Mutating a nanobody against holo-[acyl-carrier-protein] synthase

The surface covered by this nanobody was a mostly helical patch, with adjoining loops, on holo-[acyl-carrier-protein] synthase from Clostridia. All structures and binding effects described here were predicted by computer, and none was measured.

Target sequence: MIYGIGVDTTSVSRIEKSMKSDSFMRRVFGADELCMFEKKNYSAETVAANFAAKEALSKALGCGIMGFSLCEAQALRGENGVPYYKLSGKLEETIKEKKLRCLLSLTHEGGFATAFAVLEEEEN

Starting nanobody sequence: QVQLQESGGGLVQAGGSLRLSCAASGSISNILLMGWYRQAPGKQREFVAISVFEVLSYAGSVKGRFTISRDNAKNTVYLQMNSLEPEDTAVYYCNVKDNGVRYWGQGTQVTVSA

In silico complex, binder last:
């Protein structure tokens, strides 16, 4: 059963400006994400998609249910480039307690990146 | 301003090992990442390995043969290169990102003979 859904669209150009701040990057992205960006030569589109993924997840949880830091919700790429969440800290604990599975889809077009998050109840 | 000093390059036969060092000095604020890139003659500079905090990542061509490590007290990054192949021949550059600024070393030559 679906627990929640969230969508977020992020301006690539706005993220491109923010990426110049190491403080922003440290606060928003986890170390696995930062390594991924370095290997991909810091594509602003990739960074924007990952930022949107965190916002989409927070909307799917309902803001205020979770006091998670954005870096706790890493958006990574698996085989064939399929995006997925890697969770840590308090966010991971909450997702496990609620027995939820987090699903992620990403796209970018026309200077915007969009993320769609689905929280699905795990079967007992 | 941050200065980078690489060392440890040289000539080695295929199958051999080298250890590169890069010490960061000067006005160091808050290092985001330290890493290694290389450039072979006639090719573009390419990613080799990176350290972001405790997370390490490698280019596919060096994974399993090269190991990156850091000594945060000395602001130094190392690259242990094992099972070297002639294709590893390149100038190796240390790279550091500190306080929004990316710094490059002057490079150290690594030459692997058949």

Residues are numbered sequentially along each chain, without an antibody numbering scheme. At the start, the binder's CDR1 and CDR3 loops met the target's Asp22 and Glu38, CDR1 and CDR2 met Arg26, and CDR2 also covered the helical stretch from Ala31 to Glu38. Every mutation below was made in the binder, on the best design so far.

1. With Phe53Asp, the predicted association with the target improved. In CDR2, the phenyl ring had rested against the target's Arg26, and aspartate formed a salt bridge with it instead. Pairing opposite charges probably outweighed the loss of a hydrogen bond from the binder's Asn30 to the same arginine. Asp53 was carried forward.

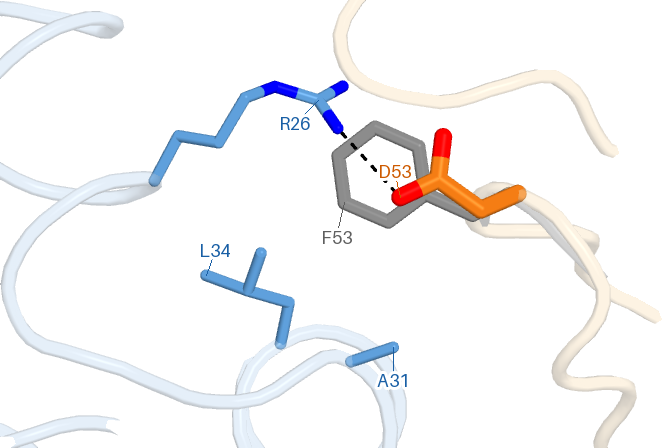
Phe53Asp near the target's Arg26, Ala31 and Leu34, with the old side chain gray, the new one orange and target residues blue. Dashes in these pictures mark polar contacts in a single prediction; the text follows the consensus of the predictions, so the two can differ.

2. Following Leu33Ile, the target was predicted to be bound less well than by the best design so far. This CDR1 leucine had lain against the target's Glu38. The mutant could not be placed on the target reliably, so its contacts offered no explanation. Leucine stayed.

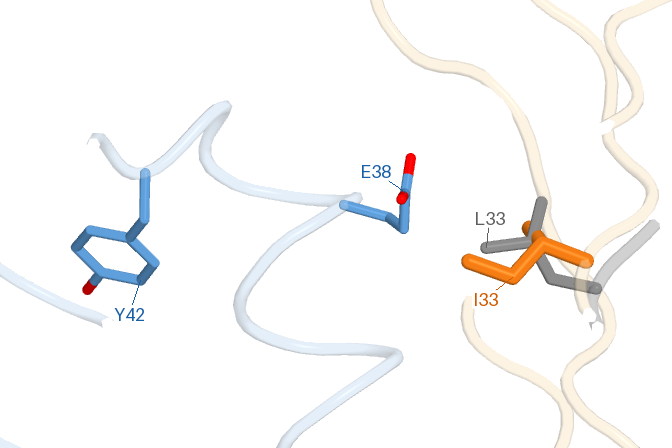
Leu33Ile beside the target's Glu38 and Tyr42.

3. The binder was changed by Asp98Gln, with no net effect on computed binding. Both side chains only grazed the target's Asp22 from CDR3. Removing a negative charge near an aspartate might have helped, but the binder's Lys97 also lost its salt bridge to Asp22. The mutation was not kept.

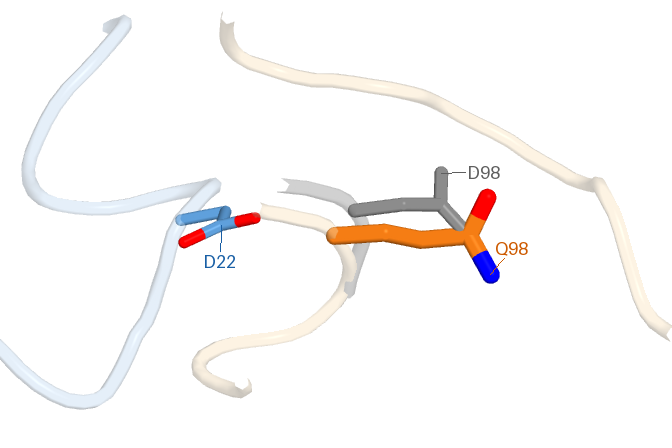
Asp98Gln near the target's Asp22.

4. With Gly100Asp, the modelled association deteriorated sharply. This CDR3 glycine had hydrogen-bonded through its backbone to the target's Asp22. No trustworthy binding arrangement emerged for the mutant, although a carboxylate so near Asp22 could plausibly have been repelled. Glycine was retained.

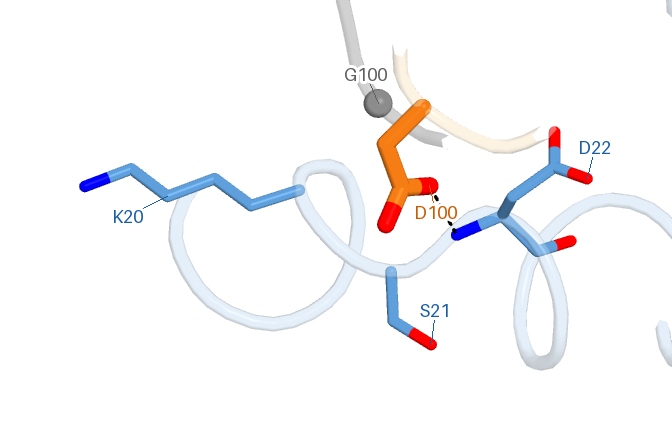
Gly100Asp with the target's Lys20, Ser21 and Asp22.

5. Following Asp53Ile and Arg102Asn together, the target was expected to be bound far more weakly. Asp53 had formed a salt bridge with the target's Arg26, and Arg102 in CDR3 another with Glu38. Neither neutral replacement could supply such a pairing, but the mutant's position was uncertain and the loss could not be assigned to either mutation. Both were discarded.

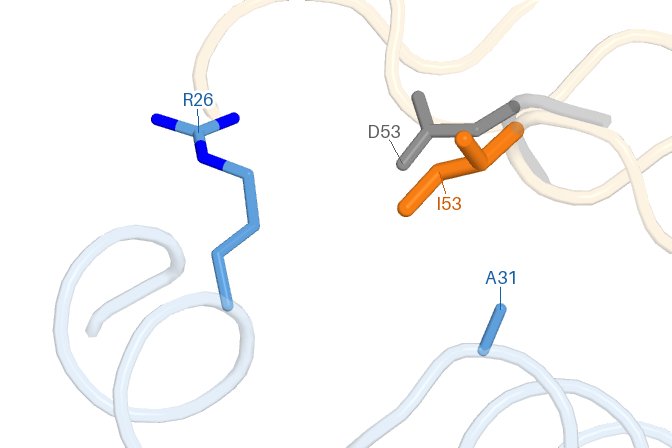
Asp53Ile near the target's Arg26 and Ala31.

6. Leu33Ile and Asp98Gln were combined, and predicted binding was enhanced. Ile33 lay against the target's Glu38 as leucine had, and Gln98 still only brushed Asp22. The differences appeared elsewhere: the binder's Lys97 switched its salt bridge from Asp22 to Glu38, Asn30 regained its hydrogen bond to Arg26, and Asn99 gained one to the backbone of Asp22, while Val55 lost contact with Asp32 and Cys35. Since neither mutation had helped alone, the pair may have let the loops settle differently. Both were carried forward.

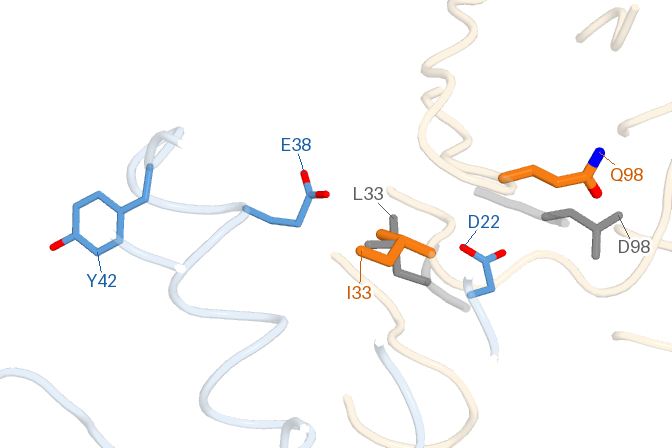
Leu33Ile and Asp98Gln with the target's Asp22, Glu38 and Tyr42.

7. With Val55Phe, the predicted association held steady. Valine in CDR2 had touched the target's Ala31, and the larger ring reached Cys35 as well. The added nonpolar contact brought no evident benefit, so valine remained.

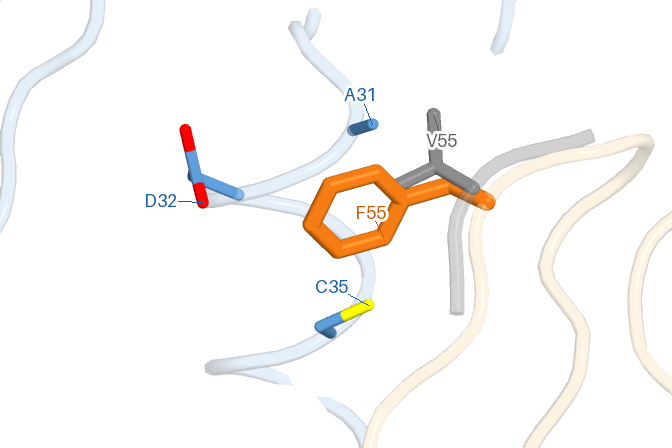
Val55Phe beside the target's Ala31, Asp32 and Cys35.

8. Following Asn30Trp, modelled binding was much poorer than for the best design so far. The CDR1 asparagine had hydrogen-bonded to the target's Arg26. Tryptophan is bulky and lacks a side-chain oxygen to accept such a bond, which may have mattered, though the mutant had no dependable placement to confirm it. It was dropped.

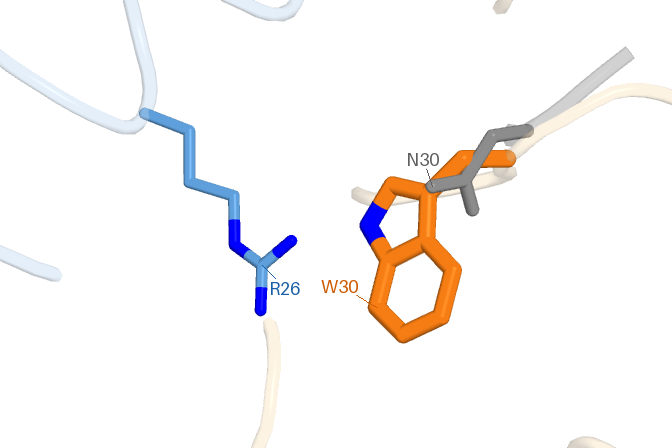
Asn30Trp next to the target's Arg26.

9. The binder was changed by Asn30Ser, and computed binding was impaired. Serine still hydrogen-bonded to the target's Arg26, and the binder's Ser57 gained a hydrogen bond to Lys39, so the contacts did not explain the decline. The shorter side chain may have met the arginine at a less favorable geometry. Asn30 stayed.

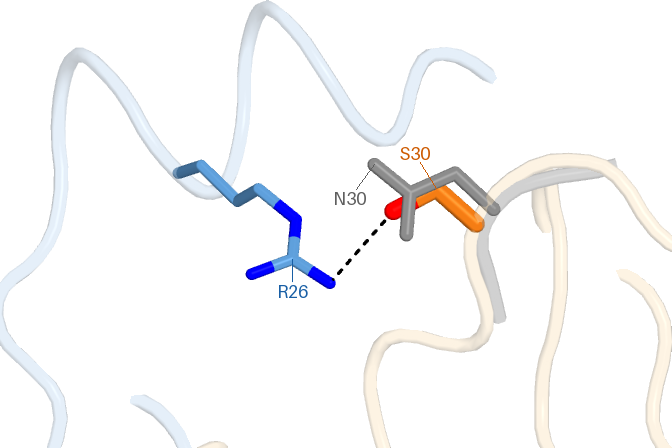
Asn30Ser next to the target's Arg26.

10. With Ser57Tyr, the predicted association grew stronger. The small CDR2 serine had touched only the target's Cys35. Tyrosine lay across Ala31, Asp32 and Cys35, and hydrogen-bonded to the backbone of Ala31 and Asp32 and to the Asp32 side chain. A broad ring tipped with a hydroxyl appeared to suit this helix, covering its small residues while reaching its polar groups. Tyr57 was carried forward.

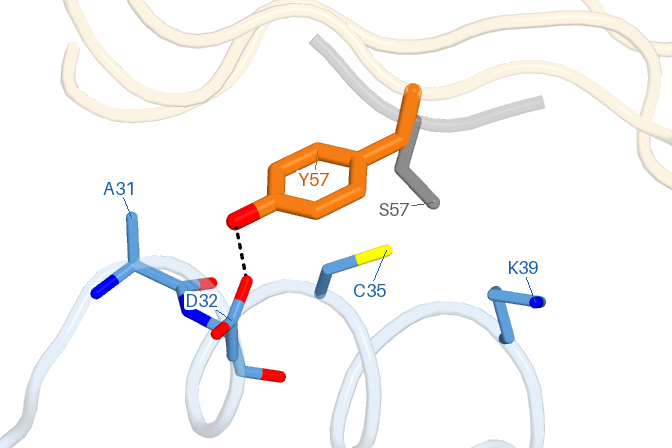
Ser57Tyr with the target's Ala31, Asp32, Cys35 and Lys39.

11. Following Leu56Pro, the target was predicted to be bound better. Neither residue at this CDR2 position made lasting contact with it. Elsewhere, the binder's framework Tyr37 gained a hydrogen bond to the target's Glu38, and Lys97 exchanged its salt bridge with Glu38 for contact with Tyr42. Proline restricts the backbone and may have steadied the loop beside Tyr57, an indirect effect that the contacts could not establish. Pro56 was kept.

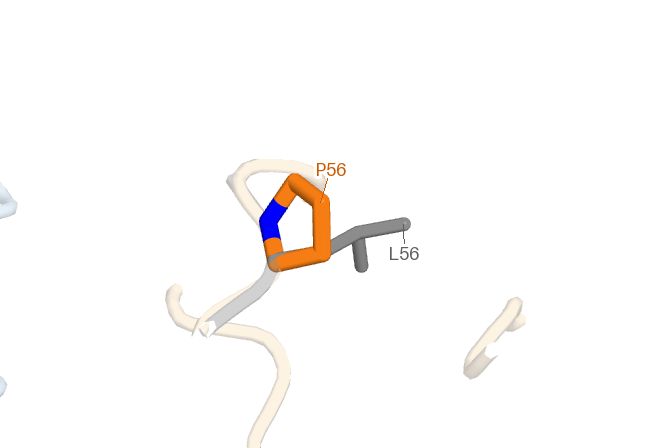
Leu56Pro, with no target residue close enough to be drawn.

12. The binder was changed by Tyr57Val, and predicted binding was severely impaired. Valine touched only the target's Cys35, giving up tyrosine's hydrogen bonds and its coverage of Ala31 and Asp32. The binder's Leu32 also lost contact with Leu34, and Ile50 with Glu38, though Phe47 gained contact with Cys35. A short nonpolar side chain was apparently a poor substitute, and Tyr57 stayed.

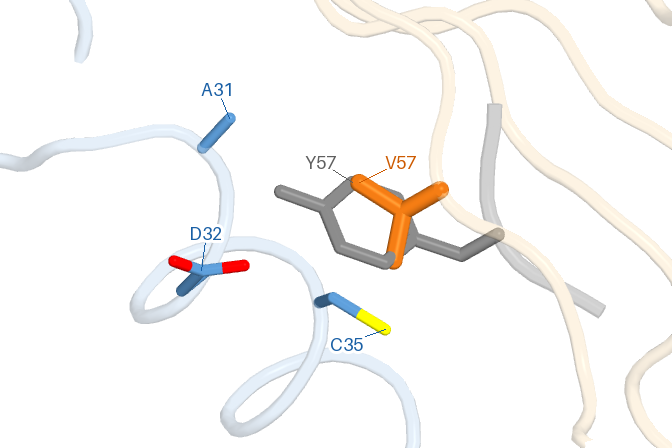
Tyr57Val beside the target's Ala31, Asp32 and Cys35.

13. With Gly100Ala, the computed association was essentially unchanged. By now glycine only skimmed the target's Met19, Lys20 and Asp22, and alanine rested against Lys20. There seemed to be room for a methyl group, suggesting that aspartate had earlier suffered from its charge or greater size. Alanine was not adopted.

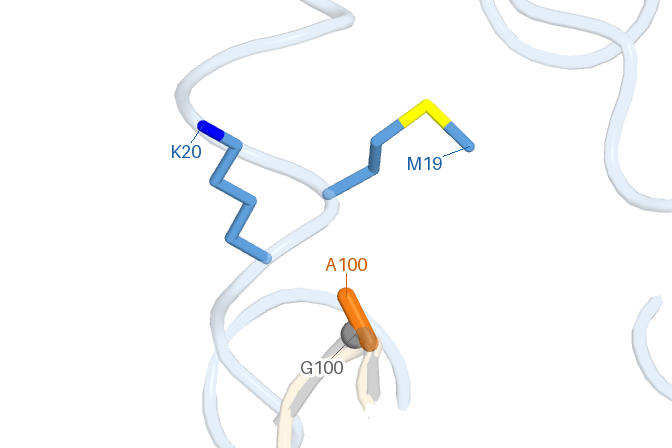
Gly100Ala near the target's Met19 and Lys20.

14. Following Asn30Tyr, the target was expected to be bound less tightly. Asparagine had hydrogen-bonded to the target's Arg26 through both backbone and side chain, whereas tyrosine merely leaned against it. With tryptophan and serine also faring worse, asparagine's particular length and amide group seemed to fit best, and it was retained.

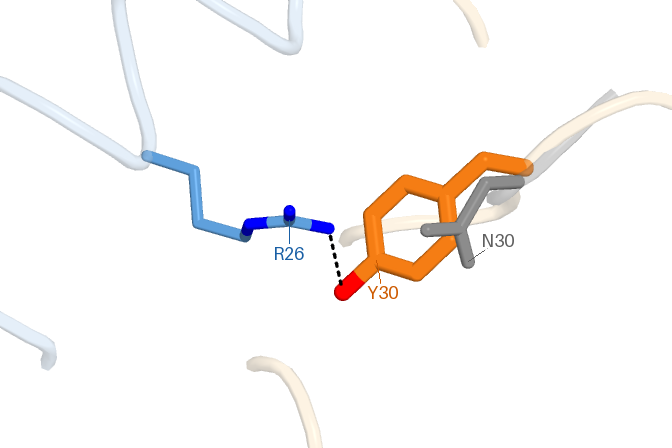
Asn30Tyr next to the target's Arg26.

15. The binder was changed by Tyr57His, and modelled binding fell steeply. Histidine still touched the target's Ala31 and Cys35, but lost the contact with Asp32 and all of tyrosine's hydrogen bonds. An aromatic ring alone was apparently insufficient without the reach of tyrosine's hydroxyl. Tyr57 remained.

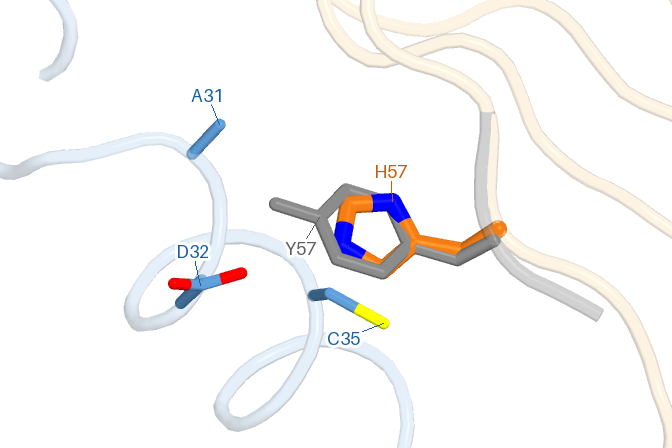
Tyr57His beside the target's Ala31, Asp32 and Cys35.

16. With Lys97Arg, the predicted association improved. Lysine in CDR3 had been touching only the target's Tyr42. Arginine kept that contact, lay along Glu38 in a salt bridge and hydrogen-bonded to Asn41, probably because its broad guanidinium group can engage several partners at once. The binder's Val52 gained contact with Cys35, while Tyr37 lost its hydrogen bond to Glu38. Arg97 was carried forward.

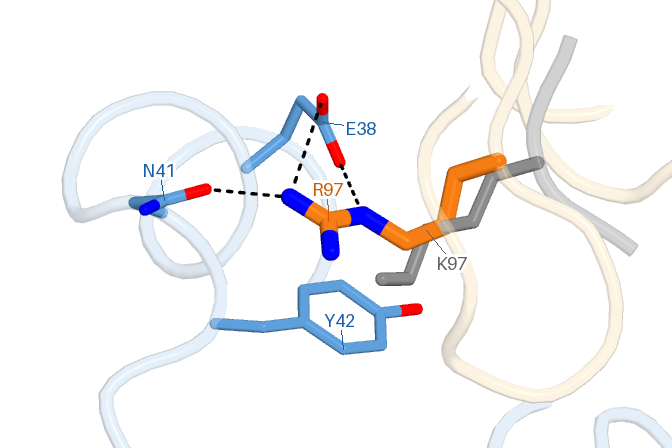
Lys97Arg with the target's Glu38, Asn41 and Tyr42.

17. Following Ile33Ser and Asp53Gly together, predicted binding was far weaker than for the best design so far. Serine scarcely reached the target's Glu38, which isoleucine had covered, and glycine gave up the salt bridge and contact with Arg26. The binder's Leu32 lost contact with Asp22 and Leu34, and Ile50 with Cys35, although Tyr37 re-engaged Glu38. Either truncation, or both, could have caused the decline, and neither was kept.

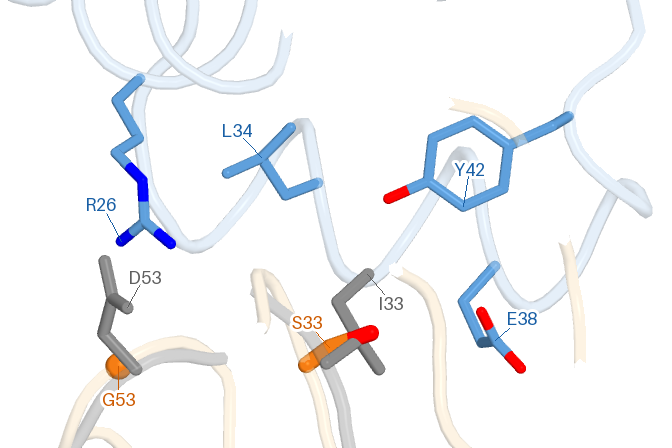
Ile33Ser and Asp53Gly with the target's Arg26, Leu34, Glu38 and Tyr42.

18. The binder was changed by Tyr57Ser and Arg97Lys, and computed binding was greatly impaired. Serine touched the target's Cys35 and hydrogen-bonded to Lys39, but no longer reached Ala31 or Asp32. Lysine kept the salt bridge to Glu38 without engaging Asn41 or Tyr42, and the binder's Leu32, Val52 and Asp53 also lost contacts. The result agreed with the separate gains in designs 10 and 16, without showing each reversal's share. Both were rejected.

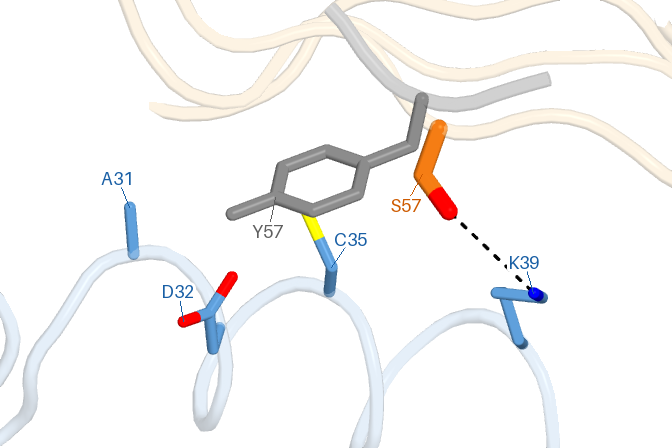
Tyr57Ser with the target's Ala31, Asp32, Cys35 and Lys39.

19. With Asn99Glu, the modelled association stayed about the same. This CDR3 residue kept its contact and backbone-mediated hydrogen bonds with the target's Asp22, despite now placing a negative charge nearby. The binder's Leu32 lost contact with Leu34, and Arg97 lay less closely against Glu38. Bonds involving the backbone may have made the position tolerant of a new side chain. Asn99 stayed.

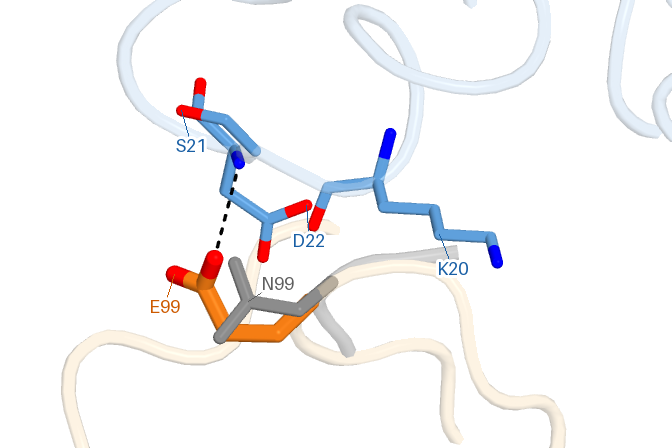
Asn99Glu near the target's Lys20, Ser21 and Asp22.

The best design overall was design 16, carrying Leu33Ile, Phe53Asp, Leu56Pro, Ser57Tyr, Lys97Arg and Asp98Gln. It was predicted to bind far better than the starting nanobody, with a confidently modelled interface.

Final nanobody sequence: QVQLQESGGGLVQAGGSLRLSCAASGSISNILIMGWYRQAPGKQREFVAISVDEVPYYAGSVKGRFTISRDNAKNTVYLQMNSLEPEDTAVYYCNVRQNGVRYWGQGTQVTVSA

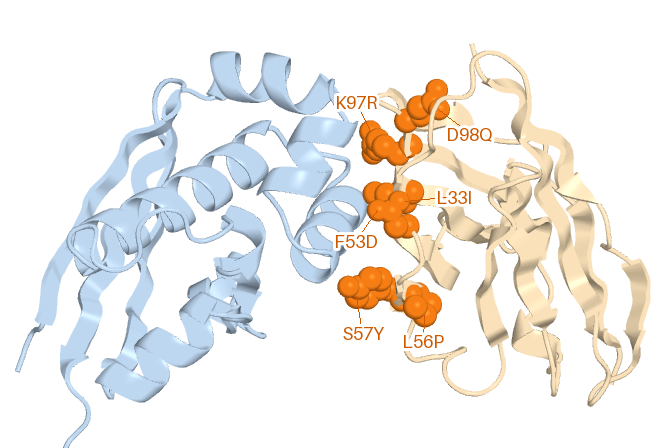
The final complex, with the target pale blue, the binder pale orange and side chains that differ from the start as orange spheres.

Against this target, the predictions favored a binder that engaged both charged sites and the helix between them. The target's Arg26 was best met by aspartate at binder position 53 and asparagine at 30. Its Ala31, Asp32 and Cys35 favored tyrosine at 57, offering both a ring and a far-reaching hydroxyl. Its Glu38 and Asn41 were met by arginines at 97 and 102, although 102 was never tested alone. Nonpolar residues at 32, 33, 50 and 52 filled in around these anchors, and Asn99 held the target's Asp22. Proline at 56 seemed to help indirectly, and Ile33 and Gln98 helped only as a pair.

The predictions argued against serine, valine or histidine at 57, against serine or large aromatics at 30, and against aspartate at 100. Paired mutations that removed Asp53 together with Arg102 or Ile33 were also costly, while extra nonpolar contact at 55 or 100 brought no predicted gain.